Scientist: The binder covers the start of a helix and the nearby loops on a DNA-binding response regulator from Bacteroidota.

Target: MELRCLVADDEPIARQIMENYLAQIPYLIHVGSCKDAFEVMQVLQTEQVDLLFLDINMPKLSGMGLLRSLAHRPEVIITTAYAEHAVESFELSVTDYLLKPFSMERFLQAVGKVQQKLAKPTTAMPSPSPTLAAPANSPNHLFVKVDKRIVRVELPELAYVEAYGNYIKLHLISAEVLLVGQTLSGFQEKLPDNFLQIHKSYLVNKDHIQSMEGNQLTVGQGTLPVGKSHQPAVHAALGLR

Starting binder: SEEEERRIRRLLKFYAGYLLGDEERASQWDELPPEDKRWVRDRLDANPEYRELGVRIYMEEYERRRRAAQ

Structure prediction before any mutation:
């Protein structure tokens, strides 16, 4: 019934919030707190840990690689400052995700999932439930890193993407611009099919194309050139033969 | 000291905003000299009372932000 809990987060306030929650719950035993992946590995080698609260954004932590390398992996609850991201869908089978800041109620709900999992036979078949994104609509949002921040971007509000040196500029319909450290081609792989490359330097949301005149597209608040080699694909996307 | 406590309270509001993704307060945090950021983190690491103060300020800023969004 008691769960031995480890907290991993590089921000002192975030660690303290977790420690305060753990202290209020008699069956949760706080065995330690860590500010980086090396401390986590050391504790896991020397302590019995049943449950790890892991911040996905710790420095030098490939949280996914760390967890894969463990011979005896604890149950994991990811803590994060943002609601969802693609990392969840591809790399870890974790018990829950907690969006910061989270309530005591949400915290207990996540812990309850761990307790239920540990009370059941270990051979329970994973349910390939409809929660897999099979017929679900494409994701409507992405999380991007803007300097030191993780920013949620609603895809319907993204008008176009511009290549900018080693960065890309995300141009929102609000006229806001976000500077993100990715390549245009790398970012396009994360986007649904309604995003179209119109130029070596521009990727547009087809839903925000307002007009085309000559080789210029009006998209949101911008007027963008269509590359000669991209004109056939642009015409097809606009339903022009 | 009283002066140190006033300084940490002010800087913790910026830090809390940074942790919450509050654009105004995060900008104020990001504009601080690196030594001021390190000073805040060092004081929090060393002082349980400052960590609890930080938690309180964080929760207050969270509630303020939620009400403003309504």
């Amino acid at each position: 019934m008691e769960l031995r809990c480890l907290v991993a987060d590089d921000e002192p306030i975030a660690r303290q919030i977790m420690e305060n929650y753990l202290a209020q719950i008699p069956y949760l035993i706080h065995v330690g707190s860590c500010k980086d992946a090396f401390e986590v590995m050391q504790v896991l080698q020397t302590e019995q840990v049943d449950l790890l609260f892991l911040d996905i954004n710790m420095p030098k932590l490939s949280g996914m690689g760390l967890l894969r390398s463990l011979a005896h992996r604890p149950e994991v609850i990811i803590t994060t400052a943002y609601a969802e991201h693609a990392v969840e869908s591809f790399e870890l089978s974790v018990t829950d995700y907690l969006l910061k800041p989270f309530s005591m109620e949400r915290f207990l709900q996540a812990v309850g999932k761990v307790q239920q999992k540990l009370a059941k036979p270990t051979t329970a078949m994973p349910s390939p439930s409809p929660t897999l994104a099979a017929p679900a609509n494409s994701p409507n949002h992405l999380f991007v890193k803007v300097d030191k921040r993780i920013v949620r971007v609603e895809l319907p509000e993204l008008a176009y993407v511009e290549a900018y040196g080693n960065y890309i500029k995300l141009h929102l319909i609000s006229a806001e611009v976000l500077l993100v450290g990715q390549t245009l081609s790398g970012f396009q792989e994360k986007l649904p099919d309604n995003f179209l490359q119109i130029h070596k330097s521009y990727l547009v949301n087809k839903d925000h194309i307002q007009s085309m005149e000559g080789n210029q597209l009006t998209v949101g608040q911008g007027t963008l050139p269509v590359g000669k080699s991209h004109q056939p694909a642009v015409h097809a996307a606009l339903g022009l033969r | 000291s009283e002066e140190e406590e006033r300084r940490i309270r002010r800087l913790l509001k910026f830090y809390a905003g940074y942790l919450l993704g509050d654009e105004e307060r995060a900008s104020q945090w990001d504009e601080l000299p690196p030594e001021d950021k390190r000073w805040v983190r060092d004081r929090l690491d060393a002082n349980p009372e400052y960590r609890e103060l930080g938690v309180r300020i964080y929760m207050e800023e969270y509630e303020r932000r939620r009400r403003a969004a309504q």

What does that surface offer?

Colleague: Hydrophobic P12, I13, I17 and P101, bordered by charged E11 and R15 and polar Q16 and N20. All structures and binding effects here are computed, not measured.

Scientist: The first step changes the binder by Y15L/A26I/G54N. Y15 hydrogen-bonds to target E11 and packs against E11 and I13, G54 grazes I13, and A26 has no steady contact. Is predicted binding weaker?

Colleague: Yes, far weaker, with no reliable pose. Leucine cannot make that hydrogen bond, and asparagine may crowd I13, but neither is tested alone.

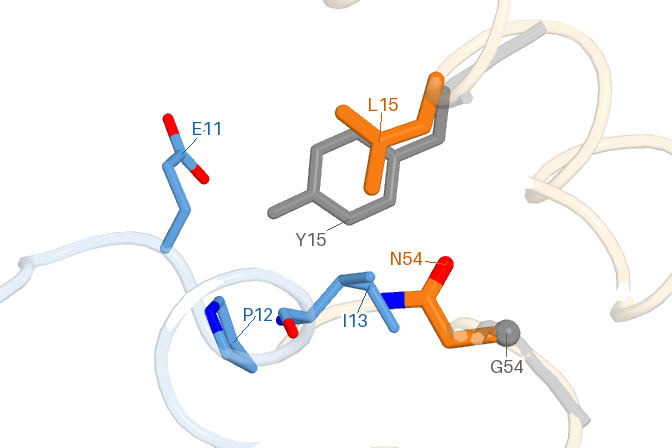
Y15L/G54N overlaid on the earlier pose near target E11 and I13, with old side chains gray, new ones orange and target residues blue. Here and below, any dashes link polar atoms that lie close in one sampled model; the text counts only contacts that most of the models share.

Scientist: In D30G/L44M/Y58R, D30 has no steady contact, L44 rests on target P12 and I13, and Y58 on I17 and P101. Which way does the prediction move?

Colleague: Sharply downward, and docking becomes uncertain. Arginine may suit that hydrophobic patch poorly.

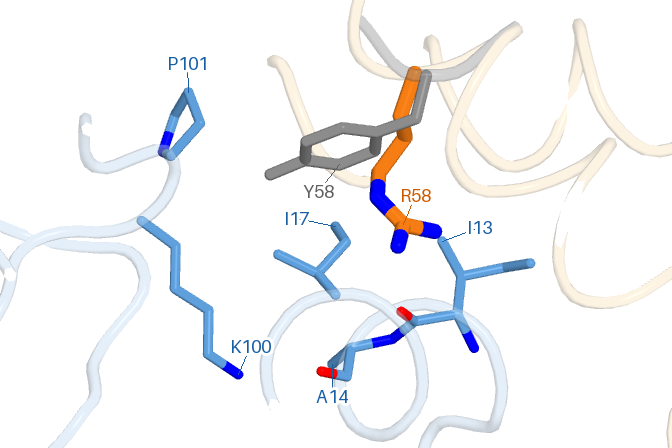
Y58R overlaid on the earlier pose near target I17 and P101.

Scientist: How would you characterise D30Y alone, at that noncontacting position?

Colleague: Predicted binding is essentially unchanged. Tyrosine finds no lasting partner either, so the starting design remains the incumbent, our best so far.

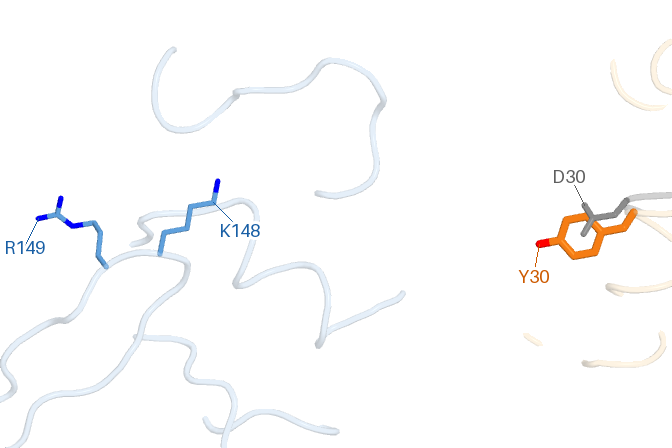
D30Y with target K148 and R149.

Scientist: Would A26G, also without a steady contact, bind better or worse?

Colleague: About the same, by prediction. Glycine makes no contact either, so the methyl group seems dispensable. The incumbent stays.

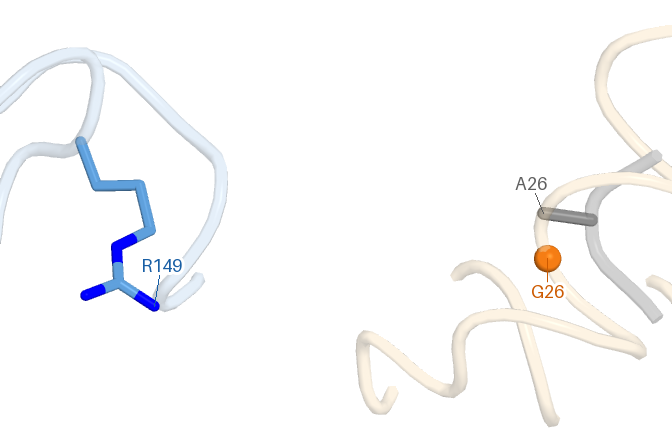
A26G with target R149.

Scientist: Y15R/A26G/L44Q adds changes to both residues covering target I13. Does it weaken binding?

Colleague: Yes, greatly in the prediction, leaving no dependable pose. A26G is neutral alone, which suggests trouble from the polar replacements near I13.

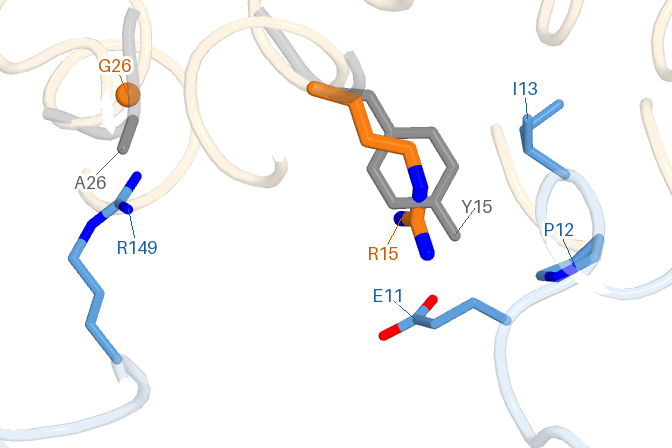
Y15R/A26G overlaid on the earlier pose, with target E11, I13 and R149.

Scientist: With Y18W/L19S/Y62K, Y18 brushes target E11, L19 packs against E11 and I13, and Y62 against P101. Where does binding go?

Colleague: Far down, with no convincing complex predicted. Serine and lysine may sacrifice hydrophobic packing at two separate spots.

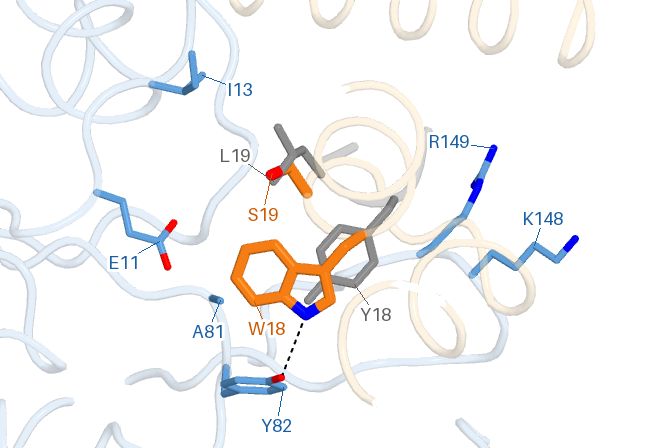
Y18W/L19S with target E11, I13 and Y82.

Scientist: What about Y15W/R51V/Y62R? Y15 and Y62 hold target E11 and P101, while R51 hydrogen-bonds to Q16.

Colleague: Modelled binding is severely impaired and the pose unresolved. Valine cannot bond to Q16 through its side chain, and tryptophan may fit poorly, though the effects are inseparable.

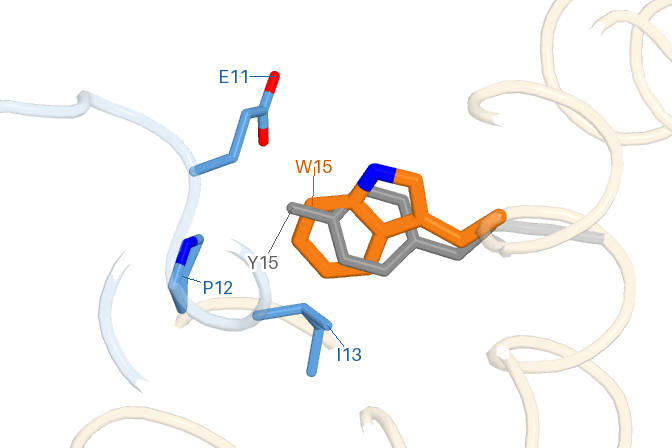
Y15W overlaid on the earlier pose near target E11, P12 and I13.

Scientist: In I8L/D30R/L44A, only L44 has steady contacts, with target P12 and I13. Better or worse than the incumbent?

Colleague: Better, as predicted, and it becomes the incumbent. A44 keeps only P12, while L8 and R30 stay off the interface. Binder D45 gains packing on P12, and Y62 a hydrogen bond to the target's S103 backbone. The smaller alanine may let the helix settle closer, though the credit belongs to the trio.

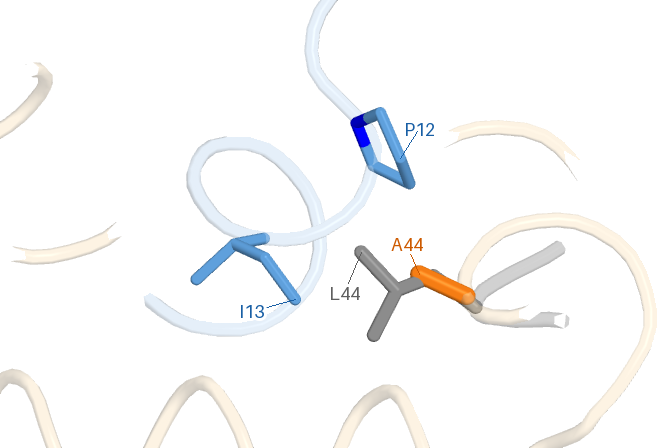
L44A beside target P12 and I13.

Scientist: Next is E5R/G17P/Y62L. E5 and G17 lack steady contacts, while Y62 now lies along target P101, F102 and S103, with that backbone bond. Is binding weaker?

Colleague: Yes, predicted to be much weaker, without a trustworthy pose. Leucine lacks the bonding hydroxyl and proline can disturb a helix, but the cause is unresolved.

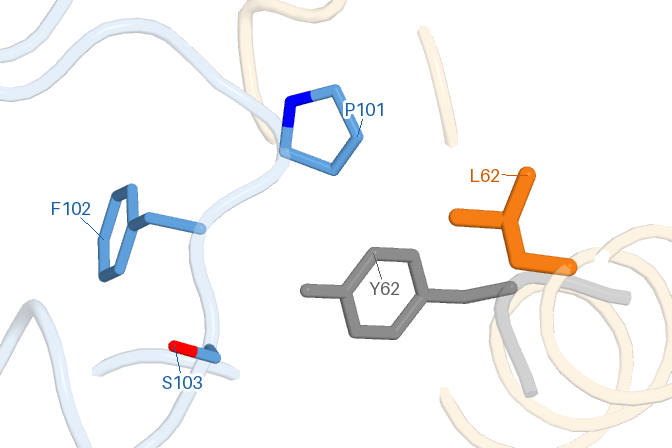
Y62L overlaid on the earlier pose beside target P101, F102 and S103.

Scientist: R51E/E52D/V55A alters three residues touching target Q16. R51 and E52 hydrogen-bond to it; R51 also meets P12, and V55 meets I17. Which direction?

Colleague: Steeply downward in the prediction, with no settled placement. All three side chains shorten and may no longer cover the target helix.

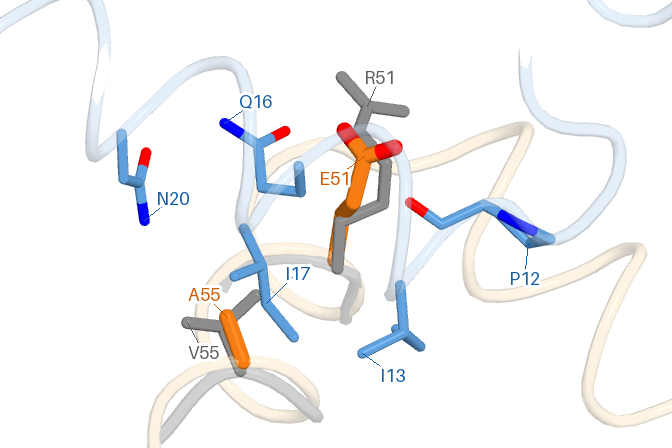
R51E/V55A overlaid on the earlier pose near target P12, Q16 and I17.

Scientist: Take Y15Q/G17P/E52R. Y15 engages target E11 and I13, G17 has no steady partner, and E52 bonds to Q16. What is the outcome?

Colleague: Improved predicted binding, so all three carry forward. Q15 keeps the hydrogen bond to E11, while P17 and R52 have no steady contacts. Binder L12 now packs on I13, and R41 on E11 and P12, although D45 loses a salt bridge to target K35 and Y62 its S103 bond. Glutamine may preserve the polar link while making room for its neighbours. Proline is evidently tolerated here.

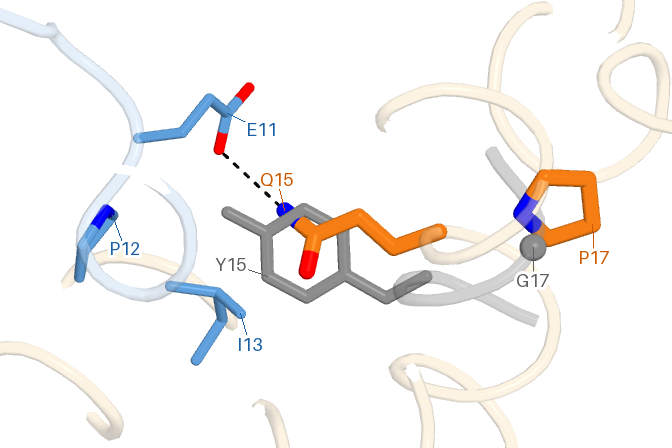
Y15Q/G17P near target E11, P12 and I13.

Scientist: In G21V/R41N/R51S, G21 skims target A81 and Y82, R41 salt-bridges to E11 and touches P12, and R51 bonds to Q16. How does it compare?

Colleague: Worse than the incumbent, by prediction. V21 packs on A81 and K100, and S51 still bonds to Q16. But N41 keeps only P12, and binder L19 loses E11. The missing salt bridge probably outweighs the added packing.

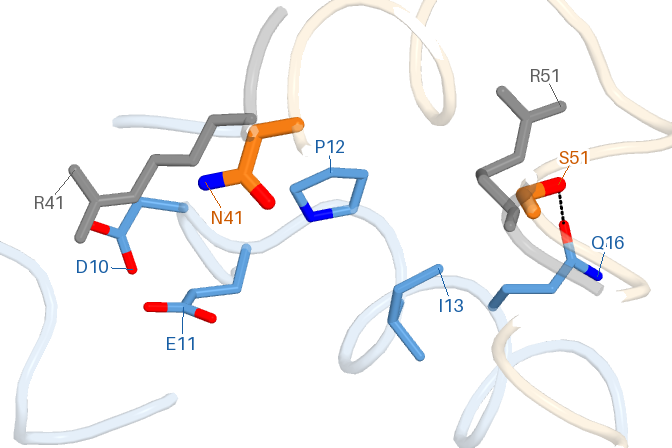
R41N/R51S near target E11, P12 and Q16.

Scientist: G21V/D45L/Y62H changes that same loop glycine, plus D45, which touches target P12 and salt-bridges to R15, and Y62, on P101. Does binding weaken?

Colleague: Yes, the computed drop is large and the pose uncertain. Leucine cannot pair with R15, a plausible contributor.

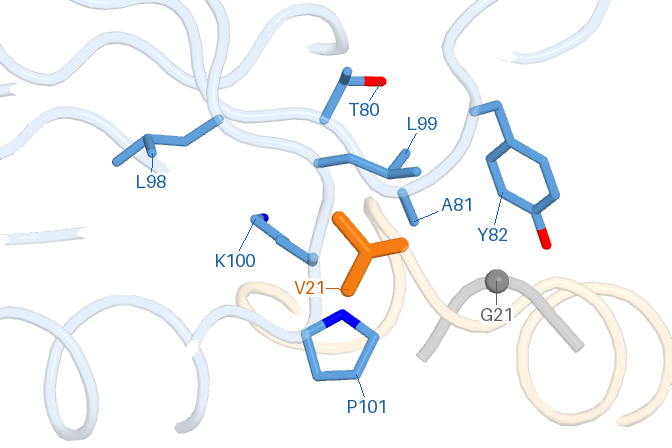
G21V overlaid on the earlier pose near target A81, Y82 and K100.

Scientist: For Q15I/L19V/V55A, Q15 bonds to target E11, L19 covers E11 and I13, and V55 covers Q16 and I17. Up or down?

Colleague: Far down in the prediction, and the binder shifts. I15 only grazes I13, V19 only grazes P101, and A55 keeps its partners. Binder R51 loses its Q16 bond. New contacts from R51 to target P12, M59 to Y21 and Y62 to S103 apparently cannot offset the looser hold around E11.

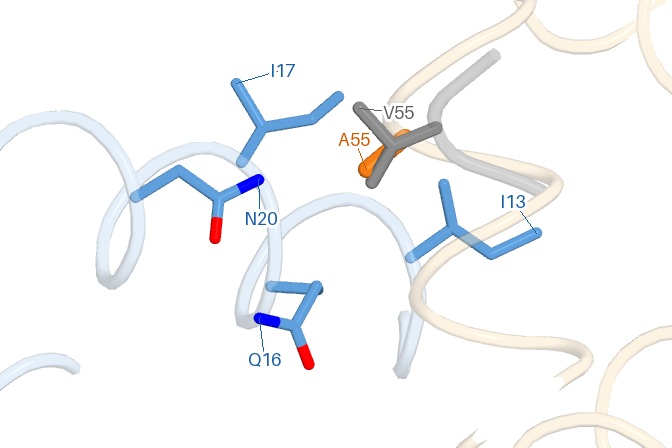
V55A among target I13, Q16, I17 and N20.

Scientist: How does Y18Q/L20E/A44S fare? Y18 lightly touches target E11 and Y82, L20 sits on P101, and A44 on P12.

Colleague: Predicted binding is heavily impaired, with no credible pose. Polar groups facing two nonpolar proline rings may be the problem, especially the charged glutamate.

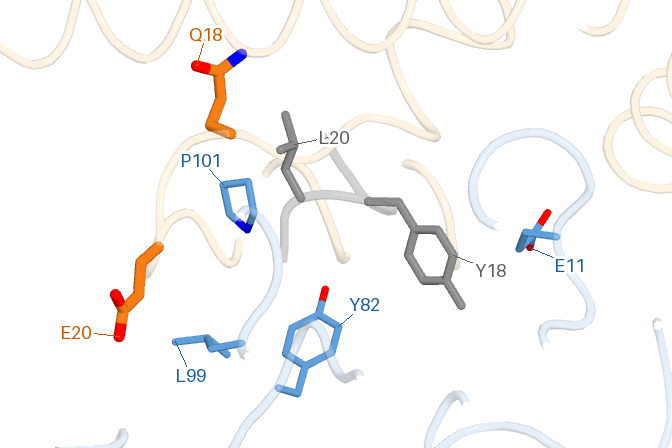
Y18Q/L20E overlaid on the earlier pose near target E11, Y82 and P101.

Scientist: In L20V/Y58F/Y62Q, L20 and Y62 contact target P101, and Y58 contacts I17. Better or worse?

Colleague: Worse, as modelled. Each replacement keeps its partner, so the contacts do not explain the decline.

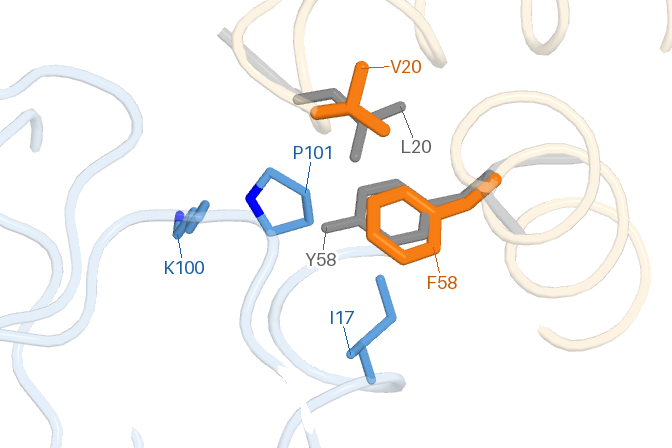
L20V/Y58F near target I17 and P101.

Scientist: Does Y62L alone, replacing the tyrosine on target P101, weaken binding?

Colleague: No, predicted binding is stronger, and this becomes the incumbent. Leucine still packs on P101, perhaps fitting it more neatly, and the tyrosine's S103 bond is already gone. So the earlier E5R/G17P/Y62L result may reflect E5R or the different background.

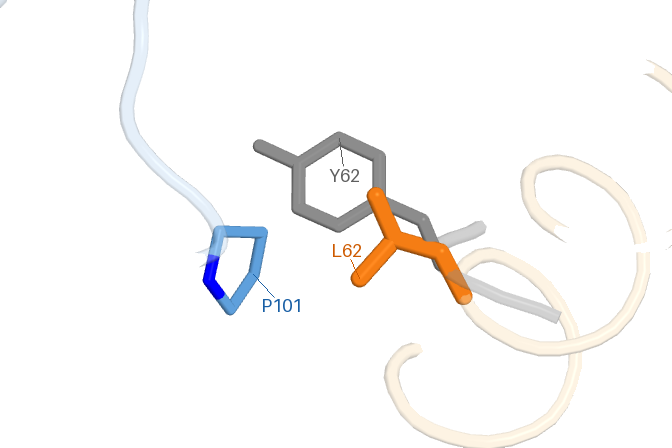
Y62L against target P101.

Scientist: Which design is best overall?

Colleague: This one, carrying I8L/Y15Q/G17P/D30R/L44A/E52R/Y62L, is predicted to bind far better than the start, with a confidently modelled interface. Binder Y18 also bonds to target Y82 through a backbone group, and E23 packs on Y82, though near the like charge of E84.

Final binder: SEEEERRLRRLLKFQAPYLLGDEERASQWRELPPEDKRWVRDRADANPEYRRLGVRIYMEELERRRRAAQ

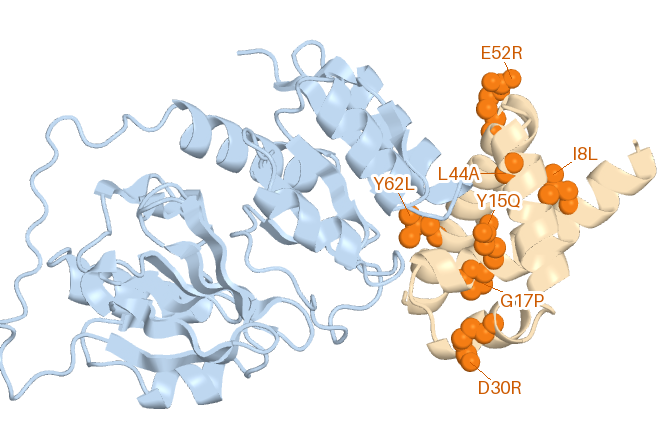
The final complex, target pale blue and binder pale orange, with changed side chains as orange spheres.

Scientist: What does this target want from a binder?

Colleague: The predictions favor hydrophobic cover with polar partners around it. Binder L12 and L19 cover target I13, a small A44 meets P12, V55 and Y58 cover I17, and L20 and L62 meet P101. At the edges, binder Q15 and positive R41 engage target E11, negative D45 pairs with R15, and R51 hydrogen-bonds to Q16.

They disfavor losing those salt bridges, shortening binder L19, or placing charges against target I17 and P101. Most of that evidence comes from combined substitutions; the only gain isolated to one residue is leucine at binder position 62.